Biochemist: The target is a bacterial DUF4280 domain-containing protein, or possibly one domain of it: MGQSYVVNGATLKCMLGAAPSTLTVLPVNRVEINGKAKANIGDCKPMVNIKPFGTCAKMAPPVPCTPMVAGVWLKGKTNVTVGGLPALMSDSMAICSCGGGIIKIQKDGQ

The starting design is a 79-residue minibinder: SITLDIITKKGKKLKGAVDPDDPNAIAILDEDGNQYLVTAKKPEKALKKFVKKVKNIKSKKEFLKELKKHFKVVADAAD

Backbone model:
Amino acid sequence: MGQSYVVNGATLKCMLGAAPSTLTVLPVNRVEINGKAKANIGDCKPMVNIKPFGTCAKMAPPVPCTPMVAGVWLKGKTNVTVGGLPALMSDSMAICSCGGGIIKIQKDGQ
Amino acid sequence: SITLDIITKKGKKLKGAVDPDDPNAIAILDEDGNQYLVTAKKPEKALKKFVKKVKNIKSKKEFLKELKKHFKVVADAAD
Repeated sequence: MGQSYVVNGATLKCMLGAAPSTLTVLPVNRVEINGKAKANIGDCKPMVNIKPFGTCAKMAPPVPCTPMVAGVWLKGKTNVTVGGLPALMSDSMAICSCGGGIIKIQKDGQ
Repeated sequence: SITLDIITKKGKKLKGAVDPDDPNAIAILDEDGNQYLVTAKKPEKALKKFVKKVKNIKSKKEFLKELKKHFKVVADAAD
């Protein structure tokens, strides 16, 4: 599978999460693919860009998910920028600083 | 799912997780918010050696040097 660009409405998965969630990309950069806002590696703010994955299995019993990402997503496309930051790609990932699980993109939203 | 927390000699906390889609890949988060994606042919063995060494590391420069001894660094992201 090759890389693809990620857009608003992408499906996210955390390895410790009980359920997938969605990526929200605010339309502030005015860059779209087929009418959906194109994401960058900065689109990782909890509750704004990254919605909770239900519960987090870091604890037993599981606790509510707090999807914290320090900094930016790993593996952005450095030669393609959106709003001054590398574009977010389907193979990008991040570690949750709260639970320690890897957050990945399950569906690119396109 | 394999995750771990590591405490260095200076009390710094690190987080690591094996990529569920690539068992040779490990994501590492340091206390300063820097993320690293690394790979090894024998990641469990490499991780055990790295963890033993990282507990005595005093600087970021030493940390990166030790990381590169045990792993190929595929990507990184700074806070």

What does the site look like?

Structural biologist: The target offers hydrophobic strand residues M93, I95 and I102, with M15, L16, V72 and L74 in loops, and lysines at 58, 75 and 104. The binder meets them with its own strands and loops. Every structure and every effect on binding here is a computational prediction, not a measurement.

Biochemist: The first candidate has A17W and P20F. Binder A17 rests against target I102, and P20 against target M15. Does the pair improve predicted recognition?

Structural biologist: No, it worsens sharply, and no reliable pose emerges. The aromatic rings may be too bulky, or the loop may need proline's rigidity. We keep the starting design.

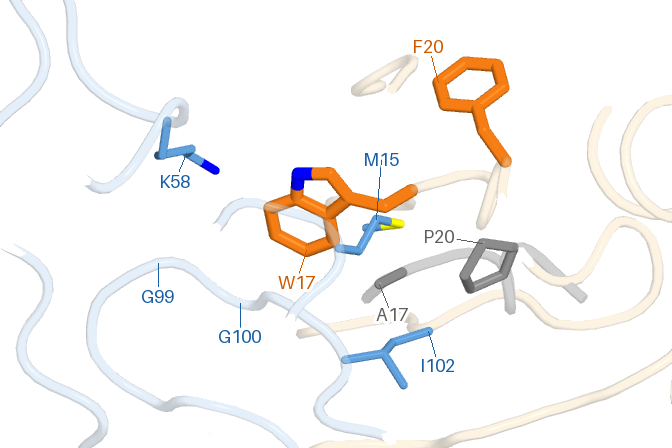
A17W and P20F near target M15 and I102, with old side chains gray, new ones orange and target residues blue. These views use one predicted model apiece and draw its polar contacts as dashes; the discussion ignores those that don't recur across predictions.

Biochemist: Binder A77, in a loop, touches target L74. Is A77T likely to reinforce the interaction?

Structural biologist: Yes, likely reinforced, so this becomes the working design. Threonine keeps L74 and also reaches target V72, probably because its branched side chain covers more of that hydrophobic loop.

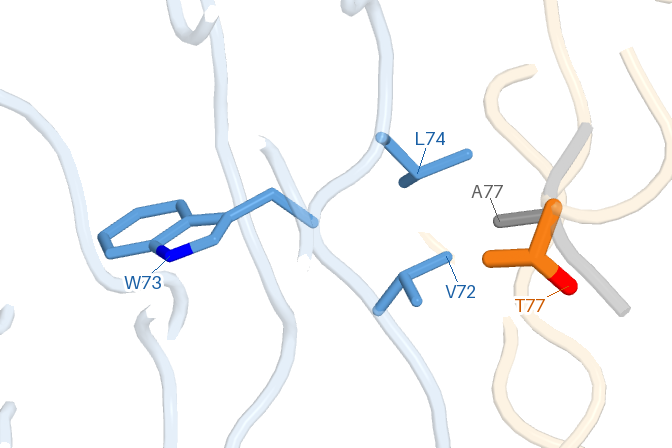
A77T beside target V72, W73 and L74.

Biochemist: Now D21Q with A27H. D21 forms a salt bridge with target K104, and A27 touches target I102. Is predicted binding better?

Structural biologist: No, much worse, with no dependable placement. Glutamine gives up the charge, and histidine brings a polar ring to a greasy surface. Either could be responsible.

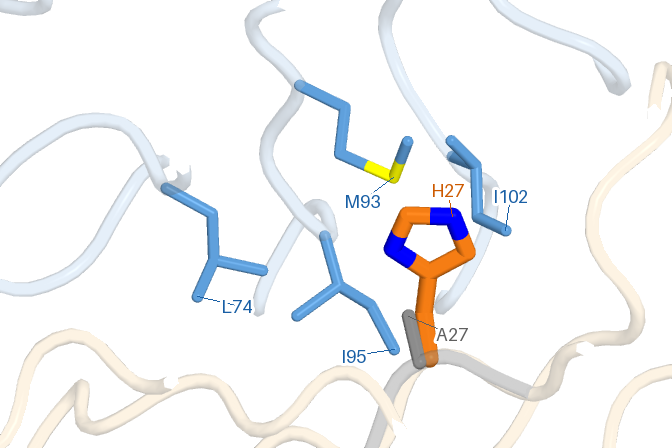
A27H overlaid on the working design's pose, near target M93, I95 and I102.

Biochemist: D21A with L29P changes that same aspartate and a strand leucine lying against target I95 and S97. Is this variant a stronger binder?

Structural biologist: No, it is predicted to be far weaker, and its position is uncertain. Besides the missing charge, proline lacks the backbone NH used in strand pairing and may distort the sheet.

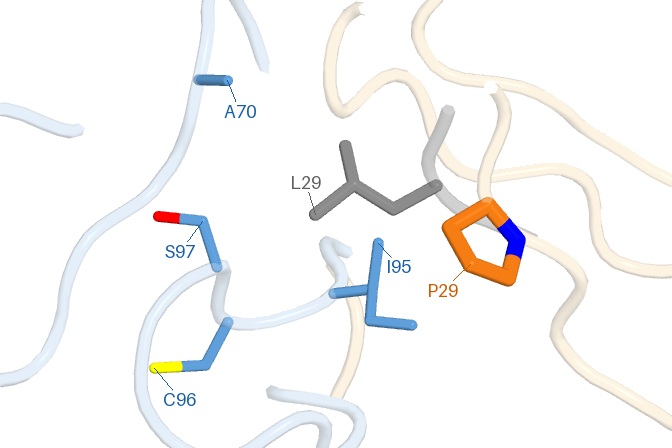
L29P overlaid on the working design's pose, near target I95 and S97.

Biochemist: What is the net effect of D21A with A27R, again changing the partners of target K104 and I102?

Structural biologist: A large predicted loss, without a trustworthy pose. Arginine may be hard to bury among hydrophobic residues. But all these candidates also remove D21, so I can't divide the blame.

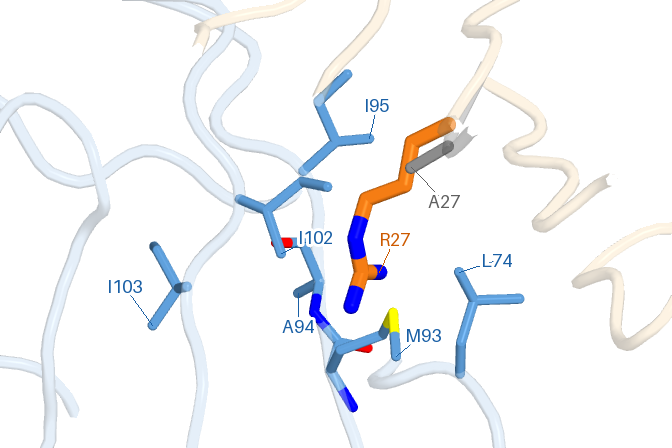
A27R overlaid on the working design's pose, near target M93, I95 and I102.

Biochemist: Would L29T alone, replacing the leucine against target I95 and S97, be a gain or a loss?

Structural biologist: A large loss in the prediction, and the complex is no longer well defined. Threonine suits strands, so the likelier problem is losing leucine's hydrophobic reach.

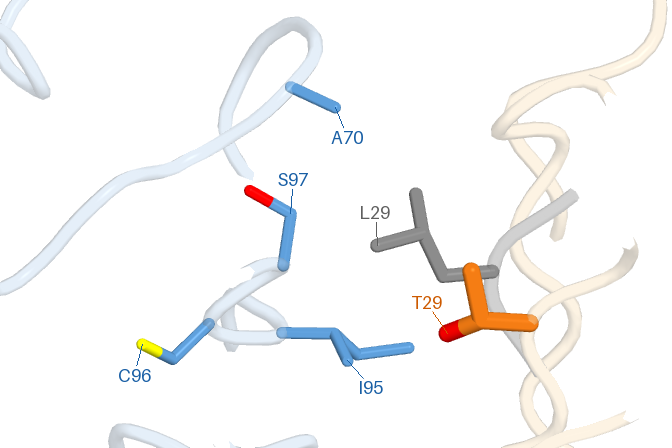
L29T beside target I95, C96 and S97.

Biochemist: Take L29T with T77V, where T77 touches target V72 and L74. Does modelled recognition improve?

Structural biologist: No, it falls steeply, again with no reliable pose. L29T does that by itself, so we learn little about valine at 77.

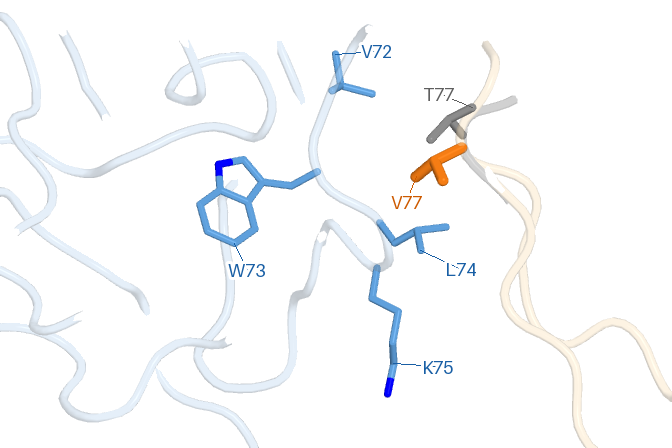
T77V overlaid on the working design's pose, near target V72 and L74.

Biochemist: Binder D19 also pairs with target K104. Is D19H likely to reinforce the interaction?

Structural biologist: No, likely badly undermined, with no convincing docked arrangement. Histidine is mostly neutral, and D21 alone apparently can't make up for the missing carboxylate.

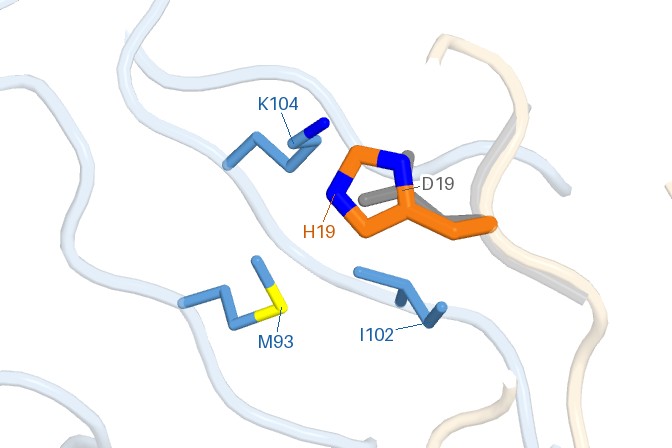
D19H overlaid on the working design's pose, near target I102 and K104.

Biochemist: D19G with G33F changes that K104 partner and a glycine that grazes target A70. Does predicted binding go up?

Structural biologist: No, it drops a long way, and the pose is unresolved. Losing the aspartate could be enough, which leaves the phenylalanine's effect unknown.

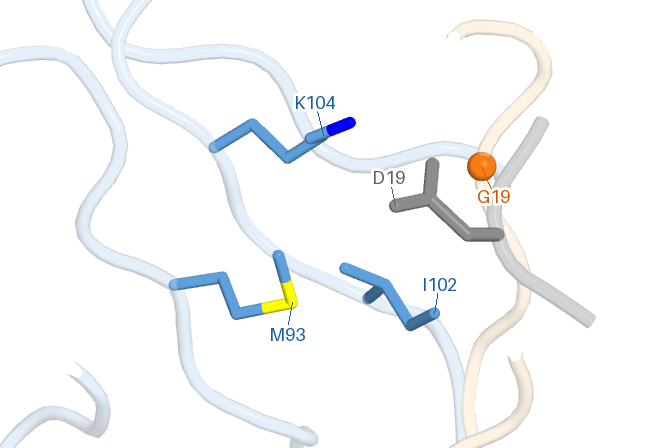
D19G overlaid on the working design's pose, near target I102 and K104.

Biochemist: Next, D5R with L37M. In the working design, D5 only brushes target K58, while L37 lies against target K75 and M93. Is this a stronger binder?

Structural biologist: No, it is predicted to be much weaker. R5 finds no lasting contact, M37 keeps only M93, and binder T3 loses target L16. Binder K15 gains hydrogen bonds to the backbone of target S97 and C98, and binder A75 meets target K75, but these don't compensate. Repulsion between R5 and K58 may contribute.

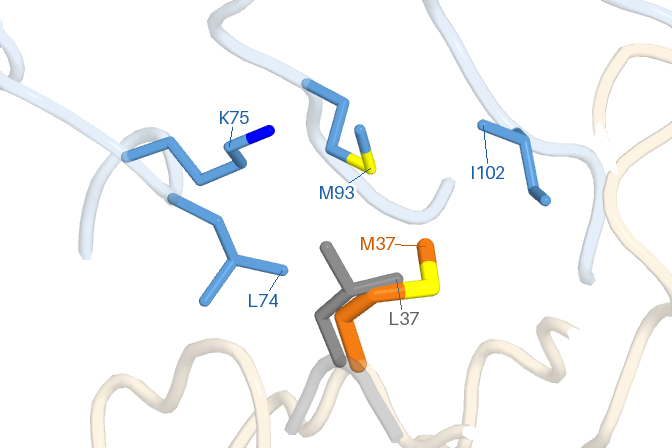
L37M beside target L74, K75 and M93.

Biochemist: T3 touches target L16, and G16 of the binder skims target I95 and G100. What is the net effect of T3P with G16A?

Structural biologist: A predicted net gain, and both mutations join the working design. P3 keeps L16, adds target G100 and hydrogen-bonds through its backbone to target K58. Binder K15 bonds to the backbone of target C98, while A16 has no persistent contact. Proline may steady the loop and alanine the strand, but neither is isolated.

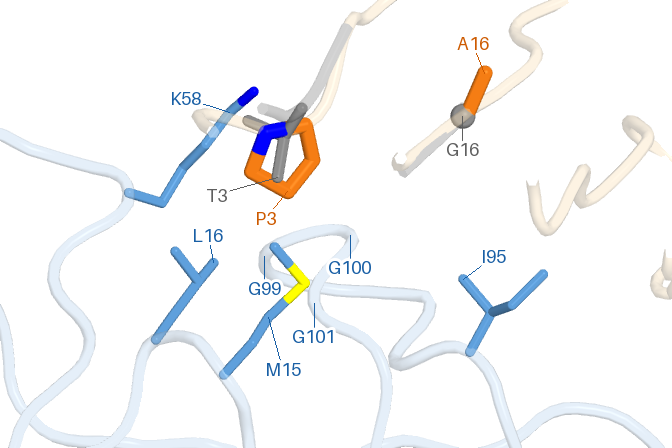
T3P and G16A near target L16, K58, I95 and G100.

Biochemist: Binder A75 only just reaches target L74 and K75. Would A75I be a gain or a loss?

Structural biologist: A predicted loss. Isoleucine settles against both, and binder P20 picks up target I102. But binder Q35 loses its hydrogen bonds to the backbone of target A70 and I95, and T77 leaves target V72. The extra bulk probably shifts the binder.

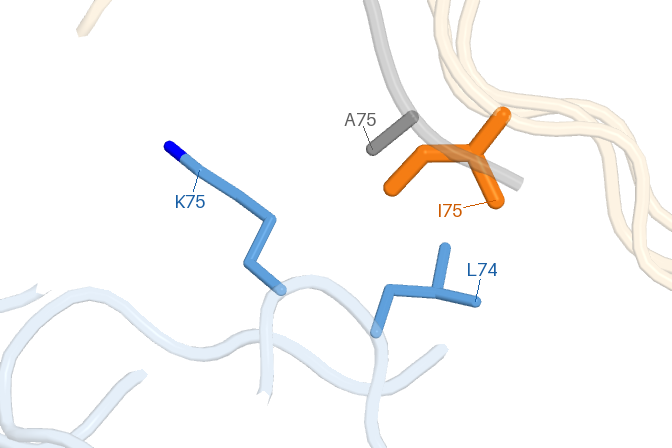
A75I beside target L74 and K75.

Biochemist: In the current working design, D5 makes a salt bridge with target K58. Does D5V improve predicted recognition?

Structural biologist: No, it worsens. Valine makes no stable contact, and P3 loses its hydrogen bond to K58. Binder K15 trades packing on target S97 for a bond to its backbone, and A17 gains target M15. The acid plausibly holds K58 in place, which neither valine nor arginine could do.

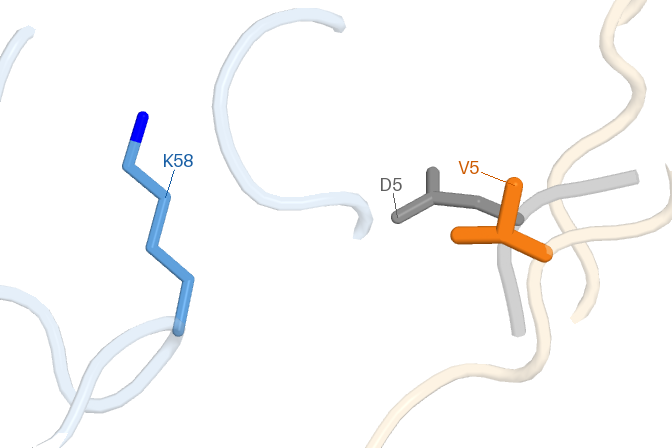
D5V beside target K58.

Biochemist: G33 lightly contacts target A70, as A75 does target L74 and K75. Is G33L with A75V likely to reinforce the interaction?

Structural biologist: No, likely undermined. L33 meets A70 and V75 meets L74, but K15 loses its bond to target C98, and T77 again leaves target V72. The echo of A75I suggests crowding at 75, though L33 may share the blame.

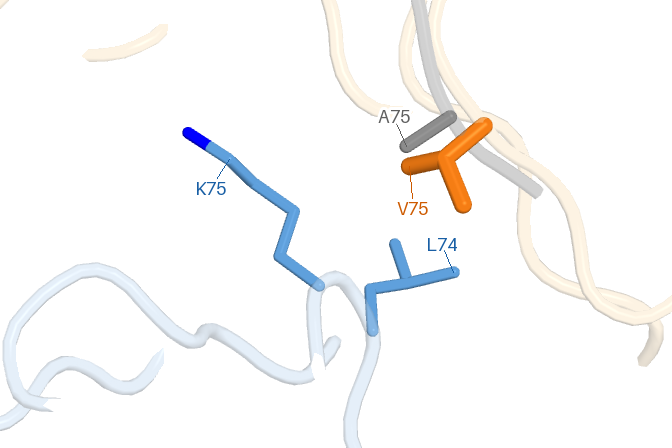
A75V beside target L74 and K75.

Biochemist: What about S1F with D76Y? S1 grazes target M15, and D76 grazes target L74. Is binding expected to be better?

Structural biologist: No, it is expected to be far worse, with no credible pose. Such faint original contacts don't explain a drop that large.

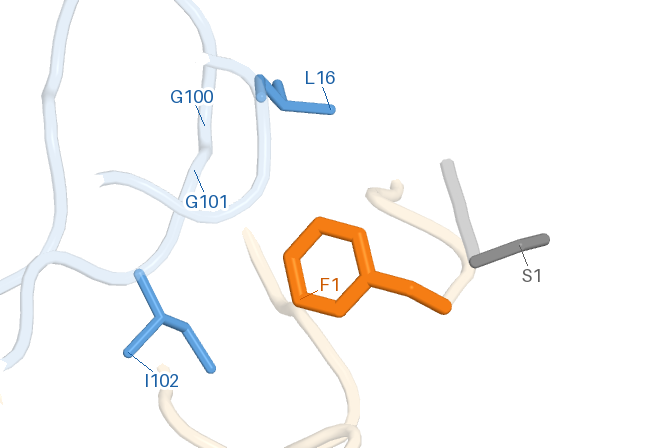
S1F near target L16, G100 and I102.

Biochemist: Now I2M with A27L. I2 is in marginal contact with target L16, A57 and K58, and A27 now touches target I95 and I102. Is this variant stronger?

Structural biologist: Yes, it is predicted to be stronger and becomes the working design. M2 lies against K58. L27 spans target L74, M93, A94, I95 and I102, and Q35 gains A94. Leucine seems to fill a hydrophobic hollow that would suit histidine or arginine less well, although M2 may share the credit.

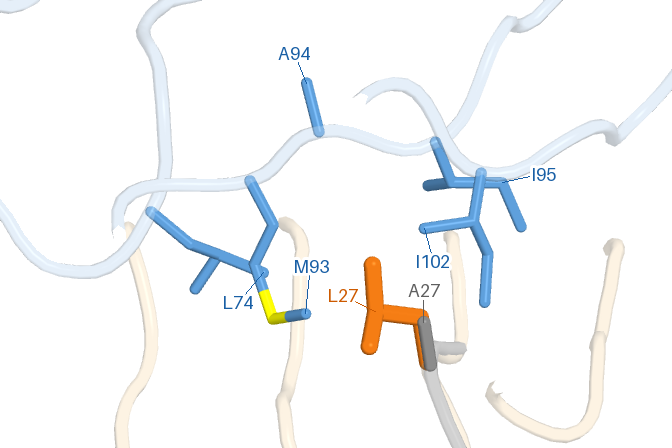
A27L among target L74, M93, A94, I95 and I102.

Biochemist: D19 still pairs with target K104. What is the net effect of D19I?

Structural biologist: A large predicted loss, with no settled pose. Histidine, glycine and isoleucine differ widely in shape but all lack a negative charge, which points to the salt bridge.

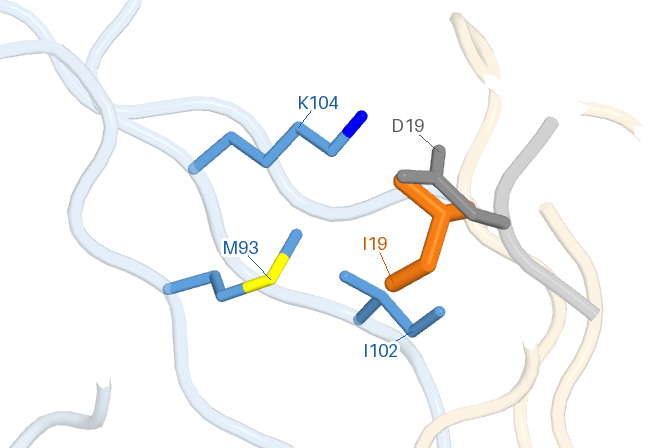
D19I overlaid on the working design's pose, near target I102 and K104.

Biochemist: Which design is best overall?

Structural biologist: The one carrying I2M, T3P, G16A, A27L and A77T. Its predicted binding is far better than the starting design's, and its interface is modelled with confidence.

Its sequence is: SMPLDIITKKGKKLKAAVDPDDPNAILILDEDGNQYLVTAKKPEKALKKFVKKVKNIKSKKEFLKELKKHFKVVADTAD

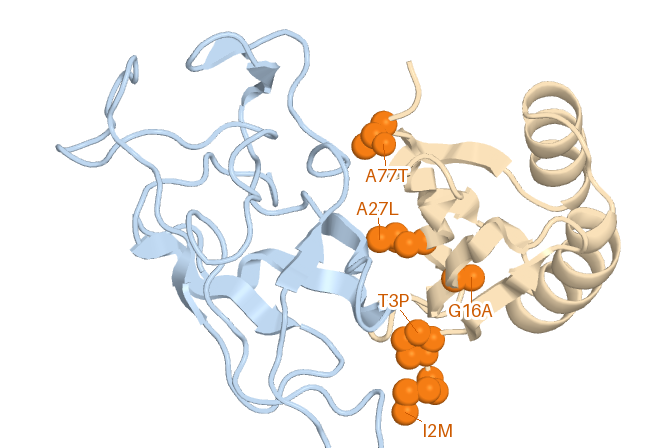
The final complex, with the target pale blue, the binder pale orange and side chains that differ from the start as orange spheres.

Biochemist: So what does this target want from a binder?

Structural biologist: The predictions favor acids facing its lysines: D19 at target K104, D5 at target K58, and probably D21 at K104, though D21 never changes alone. They favor leucines at binder 27 and 29 over the hydrophobic surface around target I95, and threonine at 77 against target V72 and L74. Proline at 3, alanine at 16 and methionine at 2 belong to favorable pairs. Binder Q35 and K15 hydrogen-bond to the target backbone, and L37 covers target M93.

They disfavor removing those acids, shortening L29 or enlarging A75. Less certainly, they disfavor polar residues at 27 and aromatics at 17 and 20. A new contact seems to help only when the existing salt bridges and hydrogen bonds survive.